User: What surface does this minibinder cover on its target, a carboxymuconolactone decarboxylase-like domain-containing protein from Agaricomycetidae?

Target: MADFATPEFLDELKSLYPAPSNYVDGDWFLAAGIAFSSSNCPDGVPHVLRYALEDLDKLPGTSDEDRRLLVRKMRDGIFKSGMISGYPKAINALATLYEATPEVLRDTEPLRDPSRSKEEIAAAGQAYFDSTYGDTATTVQPMLRSIYPDLEHFTTKLGYGYVYAFLEVTSAKETSFAMISALIANDTPRQVEWHLTGAIRNGATVEEVRAVREIALRIAVKAGISLKHEVPNI

Starting binder: MNLDNLYDIRDAIEDLWDEADEVLDDDDPPDLVKLRDLKTKAWFTRMMLRRSREDDDDLRDAIEEAIDRFEDLVEEALEEVRQ

A model of the two together, with the target as the first chain:
Amino acid sequence: MADFATPEFLDELKSLYPAPSNYVDGDWFLAAGIAFSSSNCPDGVPHVLRYALEDLDKLPGTSDEDRRLLVRKMRDGIFKSGMISGYPKAINALATLYEATPEVLRDTEPLRDPSRSKEEIAAAGQAYFDSTYGDTATTVQPMLRSIYPDLEHFTTKLGYGYVYAFLEVTSAKETSFAMISALIANDTPRQVEWHLTGAIRNGATVEEVRAVREIALRIAVKAGISLKHEVPNI
Amino acid sequence: MNLDNLYDIRDAIEDLWDEADEVLDDDDPPDLVKLRDLKTKAWFTRMMLRRSREDDDDLRDAIEEAIDRFEDLVEEALEEVRQ
Repeated sequence: MADFATPEFLDELKSLYPAPSNYVDGDWFLAAGIAFSSSNCPDGVPHVLRYALEDLDKLPGTSDEDRRLLVRKMRDGIFKSGMISGYPKAINALATLYEATPEVLRDTEPLRDPSRSKEEIAAAGQAYFDSTYGDTATTVQPMLRSIYPDLEHFTTKLGYGYVYAFLEVTSAKETSFAMISALIANDTPRQVEWHLTGAIRNGATVEEVRAVREIALRIAVKAGISLKHEVPNI
Repeated sequence: MNLDNLYDIRDAIEDLWDEADEVLDDDDPPDLVKLRDLKTKAWFTRMMLRRSREDDDDLRDAIEEAIDRFEDLVEEALEEVRQ
């Protein structure tokens, strides 16, 4: 299914990003890994991982901590993407990522502190929702509640609070990249449009957002996603 | 948040026009994020219009036209910023 995830294809994807990767900041490889997961091509994820780790090893002073962070970013980004693409896809991609991850780089403990209070989680979620939606947050949130109050409650307290607002591994910008990548594969152009803008608010440049969009689009098309809608651009 | 009647919806699109004038005047080129927000707010205004059950067809048509022209204005500005 992921036979197209060749080194040459990955070279092409890497070249779309406007700056050389340091592989400590989640960029082209994060978008690519999530796009493979969200496009239901979990076997592409190991190809991205191996390519990224090999490329990182060419940089001077690479440490096991740097390698572990790269893996953590892919894992957490795929976990976050499951909110959009569905956790069956995320589970399959996380399984192939786990199998492809060298044992020394694997985590055995949760990265999120499970003892955080409900109030702390909800506050973090509201803050990240506001950062992402900006001035439109006060319109979007009541609309979600009017559609289905359980949806709004889940979104702000659990989805944004627990899943997205964990920013210690995947930053605010990188979390926006994860959402964009998943939304493109999901063929949901309105939410793509909103989150292209949200990524700018969360610190991305226009050039970075355009690159992430293109990476995700190329993977989705190669994976056989039949897009019924035009994918918005920024 | 009572955009249930056509007069409130008309006021909302008029407020967006005022906001757009400010966005277009504040910076050169205009702020990309603010322009995108205006587009999103116009979409919500159109949703409210579609949900309204009031039967004043002339007012509905006027509001729809105002939203259409507003979206055209914002899209034109976005195309210029993309340069």

Model: A mostly helical patch, where the target's Met143 and Trp194 lie among threonines and the charged Glu193 and Arg201, with loop residues Asn233 and Ile234 nearby. The binder meets it mainly through helix 2. All structures and outcomes here are computed, not measured. Residues numbered above 100 are the target's; the others mentioned are the binder's.

User: In helix 2, Leu32 touches Ile234, Asp37 pairs with Arg201, and Lys41 grazes Asp135 and Thr136. Does L32F/D37E/K41L favour complex formation?

Model: It is strongly disfavoured in the prediction. The candidate finds no reliable placement, so contacts cannot single out a culprit.

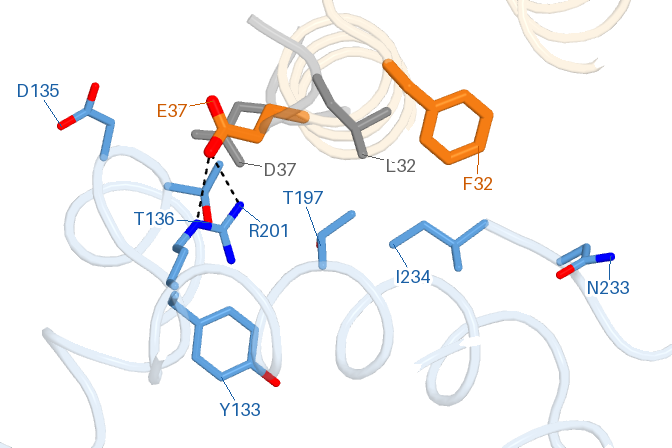
D37E and L32F near target Arg201 and Ile234, with old side chains gray, new ones orange and target residues blue. Here and below, any dashes link polar atoms that lie close in one sampled model; a bond that most other predictions lack is treated as absent in the text.

User: How does D26A/L32M/K41L bind compared with the start? Loop residue Asp26 has no lasting contact.

Model: More tightly, as modelled, and it becomes the working design. Met32 keeps the Ile234 contact, and Leu41 rests against Thr136 and Thr139. That added packing may help, though the mutations' effects aren't separated.

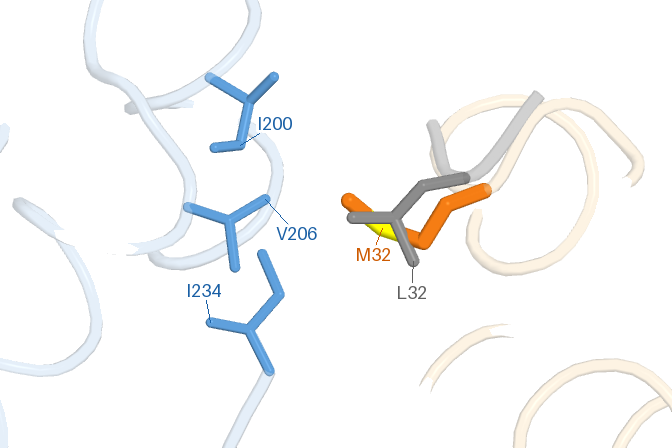
L32M beside target Ile200, Val206 and Ile234.

User: Any benefit from D37H? Besides pairing with Arg201, Asp37 touches Thr136 and lies near Asp135.

Model: None; it is a large predicted liability, leaving the binding position uncertain. Losing the salt bridge probably outweighs any relief of repulsion from Asp135.

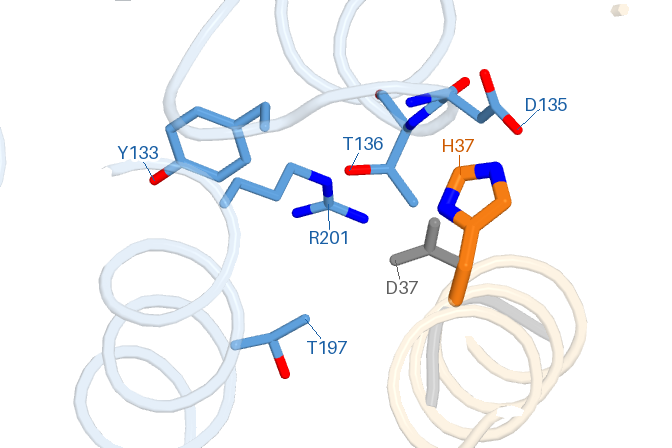
D37H overlaid on the earlier pose, near target Asp135, Thr136 and Arg201.

User: Val33, in helix 2, rests on Ile200. Which way does V33R shift affinity?

Model: Sharply downward, by prediction, with no dependable docking. A long, positive side chain probably fits poorly beside Ile200 and Arg201.

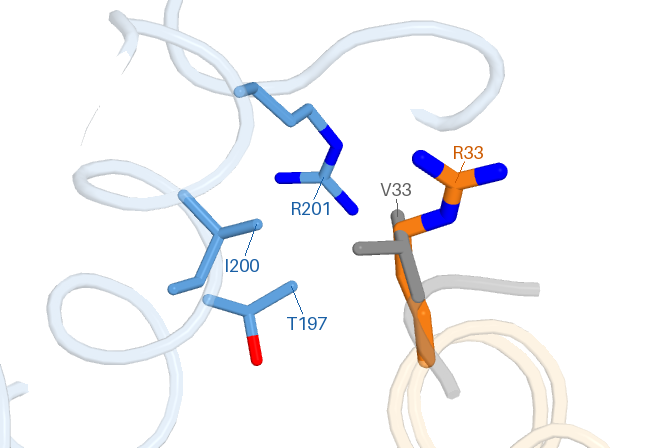
V33R near target Thr197, Ile200 and Arg201.

User: Is binding favoured by A12G/F44A/T45V? Only Phe44, in helix 2, has steady partners: Thr139, Val140, Met143 and Trp194.

Model: It is computed to be disfavoured. Ala44 only brushes Thr139 and Met143. Lost packing is a plausible cause, though glycine may also loosen helix 1.

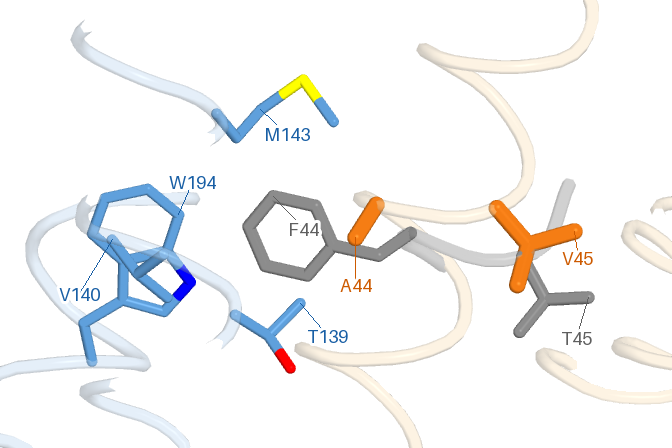
F44A and T45V with target Thr139, Val140, Met143 and Trp194.

User: How does F44V alone, in that same patch, compare?

Model: It is predicted to bind more tightly and is carried forward. Val44 retains Thr139 and Met143, while binder Trp43, Met47 and Arg51 gain contacts with Met143, Ile147 and Ser146, respectively. A compact side chain may let the helix settle closer.

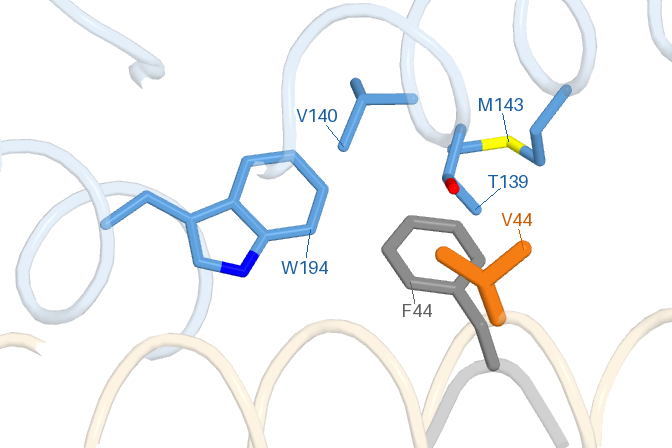
F44V facing target Thr139, Met143 and Trp194.

User: Any benefit from V44A/R51I/L73V? Val44 has that packing, Arg51 hydrogen-bonds to Ser146, and Leu73 in helix 3 has no steady partner.

Model: None; predicted binding is far weaker. Ala44 keeps only Met143, and Ile51 scarcely reaches Ser146. Reduced packing and lost hydrogen bonds may both contribute.

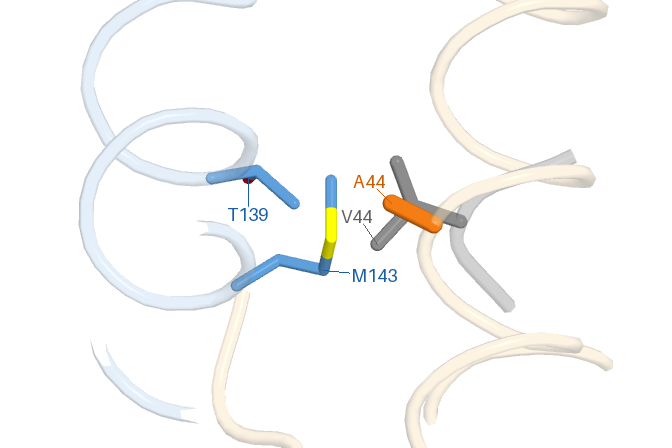
V44A beside target Thr139 and Met143.

User: Leu49, in helix 2, makes no lasting target contact. Where does L49A move affinity?

Model: In neither direction, as modelled, so the working design stands. Ala49 is equally uninvolved, which probably explains the tolerance.

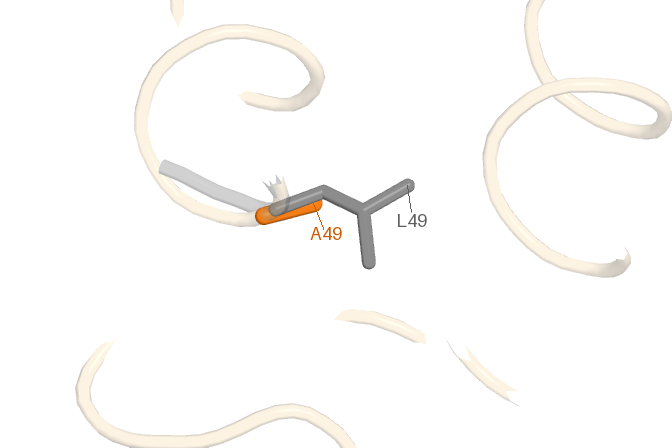
L49A, with no target residue near enough to draw.

User: Does I9M/R36Q/W43Y favour the complex? Ile9 in helix 1 is off the interface. Arg36 hydrogen-bonds to Thr197 and the backbones of Glu193 and Asn233; Trp43 lies against Met143, Arg190 and Trp194.

Model: Predicted formation is about the same, and the candidate isn't kept. Gln36 touches Glu193 and Thr197, and Tyr43 retains Arg190 and Trp194. A new hydrogen bond from binder Arg82 to the Asn233 backbone may offset the losses.

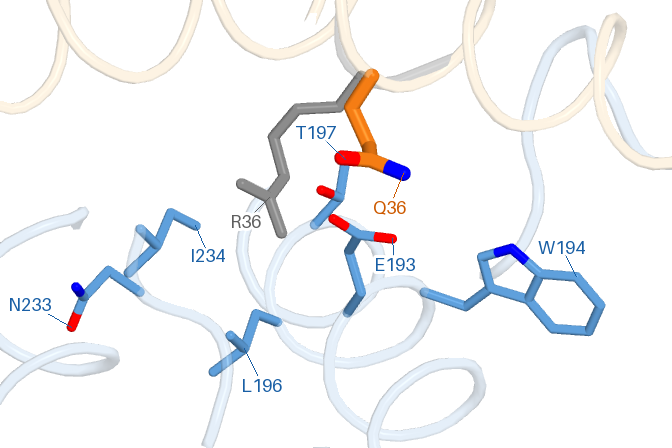
R36Q among target Glu193, Thr197 and Asn233.

User: How does R51K compare, given Arg51's hydrogen bonds to Ser146?

Model: It is expected to bind much as the working design does, so Arg51 stays. Lysine touches Ser146 without those bonds, suggesting they add little.

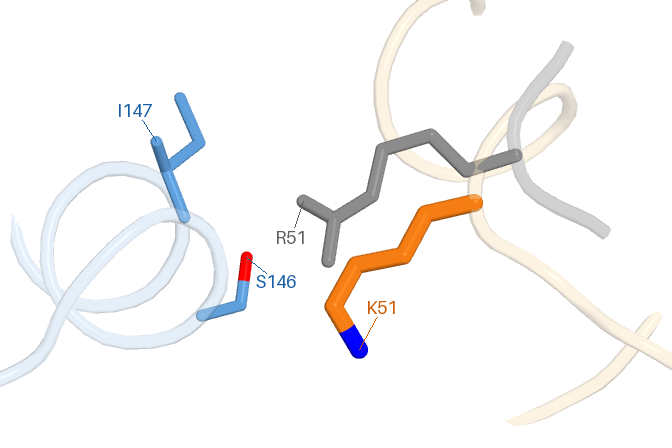
R51K near target Ser146 and Ile147.

User: Any benefit from V81L? Val81, in helix 3, has no steady target partner.

Model: Yes, a predicted benefit, and it joins the working design. Leu81 has no partner either. Binder Arg82 gains contact with Asn233, while Glu75 nears the like-charged Glu193, so the contacts don't clearly explain the gain.

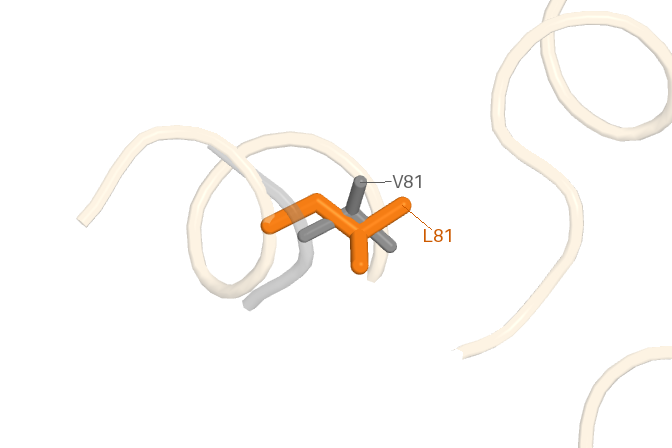
V81L, with no target residue in drawing range.

User: Leu41 leans on Thr136 and Thr139. Which way does L41A shift affinity?

Model: Downward, in the prediction. Ala41 loses both threonines, suggesting that leucine's nonpolar reach is useful here.

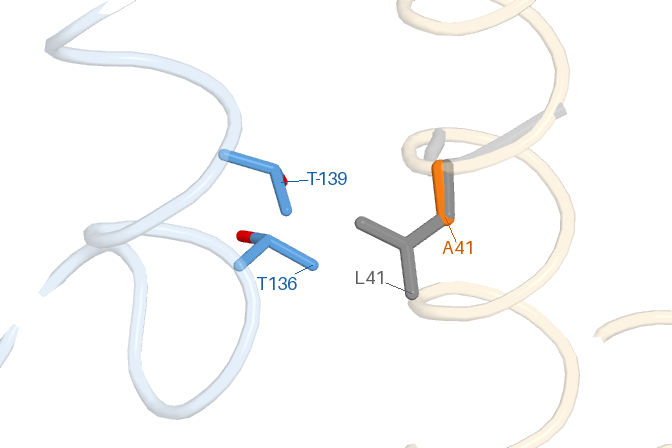
L41A beside target Thr136 and Thr139.

User: Trp43 covers Met143, Arg190 and Trp194. Is the complex favoured or disfavoured by W43M?

Model: Neither, as computed, and Trp43 stays. Met43 touches Glu193 and Trp194, binder Met47 picks up Arg190, and Arg36 forms a salt bridge with Glu193. These adjustments may compensate for the missing ring.

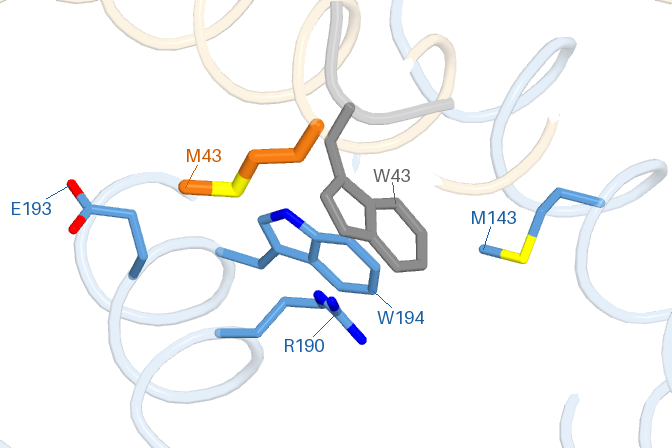
W43M among target Met143, Arg190, Glu193 and Trp194.

User: How does R36H/V44A/E80A compare? Arg36 has its hydrogen bonds, Val44 meets Thr139 and Met143, and Glu80 in helix 3 lacks a steady partner.

Model: Modelled binding is weaker. His36 hydrogen-bonds only to Glu193, and Ala44 just skims its partners. Either could matter, although every candidate with Ala44 so far loses ground.

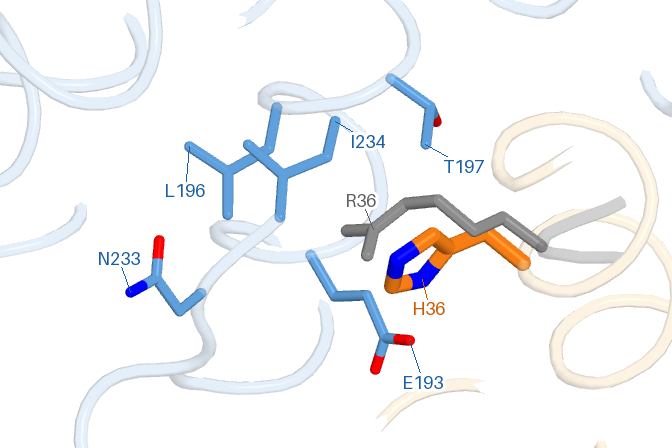
R36H near target Glu193, Thr197 and Asn233.

User: Arg82, in helix 3, lies against Asn233 and Ile234. Any benefit from R82I?

Model: None; it is a predicted liability. Ile82 keeps only Asn233, and binder Arg36 loses its hydrogen bonds to Glu193 and Thr197. Arg82 may help organise this end of the interface.

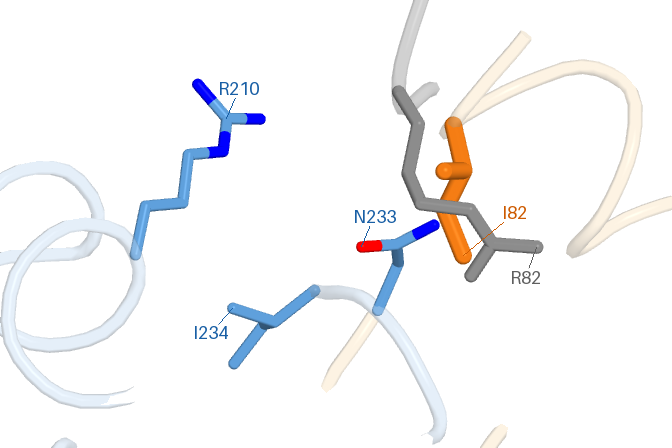
R82I with target Arg210, Asn233 and Ile234.

User: Where does R36K/D37E/V44S move affinity? The old residues bond to Thr197, pair with Arg201 and touch Met143, respectively, among other contacts.

Model: Predicted affinity drops steeply, and there is no trustworthy pose to interpret. Charges are preserved, so altered side-chain geometry or a polar serine beside Met143 may be responsible.

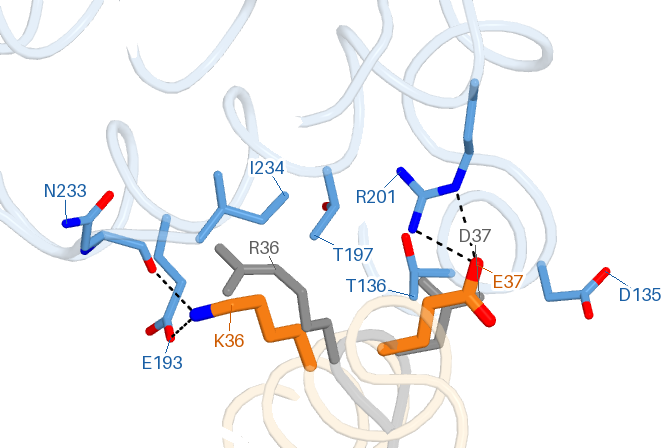
R36K and D37E near target Glu193, Thr197 and Arg201.

User: Met47, in helix 2, touches Met143. Does M47V favour the complex?

Model: Computed formation is essentially unaffected, so Met47 remains. Valine still reaches Met143, and that nonpolar contact appears sufficient.

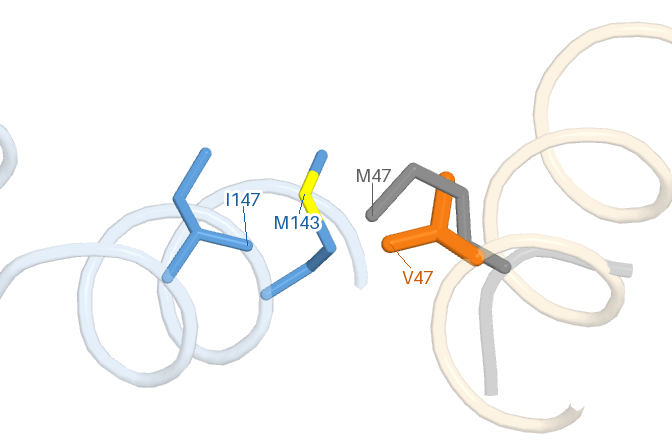
M47V beside target Met143 and Ile147.

User: How does R36I/T40F/R51H compare? Both arginines make the hydrogen bonds described, while Thr40 in helix 2 touches Thr136 and hydrogen-bonds to Trp194.

Model: It is predicted to bind far more weakly. Ile36 touches Glu193, Thr197 and Ile234; Phe40 meets Tyr133, Thr136, Val140 and Trp194; His51 loses Ser146. All three give up their hydrogen bonds, which added bulk apparently cannot replace.

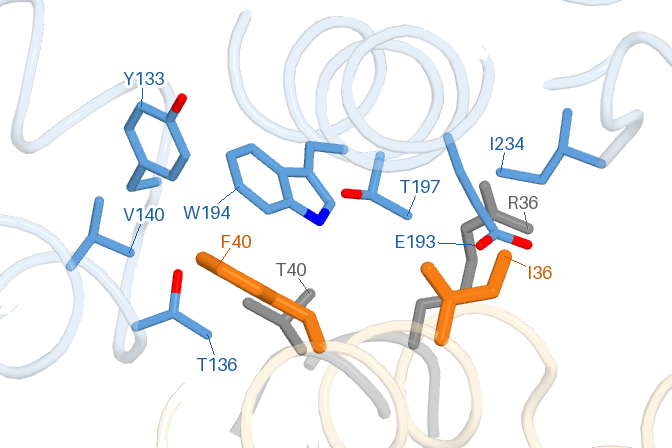
R36I and T40F among target Tyr133, Thr136, Glu193 and Trp194.

User: Which design comes out best overall?

Model: The one carrying D26A/L32M/K41L/F44V/V81L, predicted to bind far better than the start, with a confidently modelled interface.

Final binder: MNLDNLYDIRDAIEDLWDEADEVLDADDPPDMVKLRDLKTLAWVTRMMLRRSREDDDDLRDAIEEAIDRFEDLVEEALEELRQ

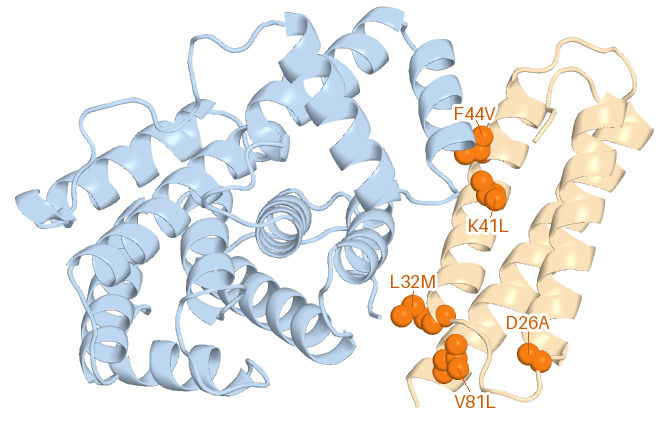
The final complex, with the target pale blue, the binder pale orange and mutated side chains as orange spheres.

User: What does this target want from a binder?

Model: The predictions favour a helix that combines polar anchors with moderately sized nonpolar side chains. On the binder, that means Asp37 pairing with target Arg201, Val33 against Ile200, Leu41 over Thr136 and Thr139, and Val44 against Met143. Helix 3 adds Arg82 at the target's end loop, and Leu81 helps for unclear reasons.

Binder Thr40 and Arg36 supply hydrogen bonds, though neither is tested alone and Gln36 is tolerated in one combination. There is room for methionine at 43, valine at 47, alanine at 49 and lysine at 51.

The predictions argue against Arg33, His37, Ala41 and Ile82. Glu37, Phe40, and alanine or serine at 44 also look unpromising, but that evidence comes only from combined mutations.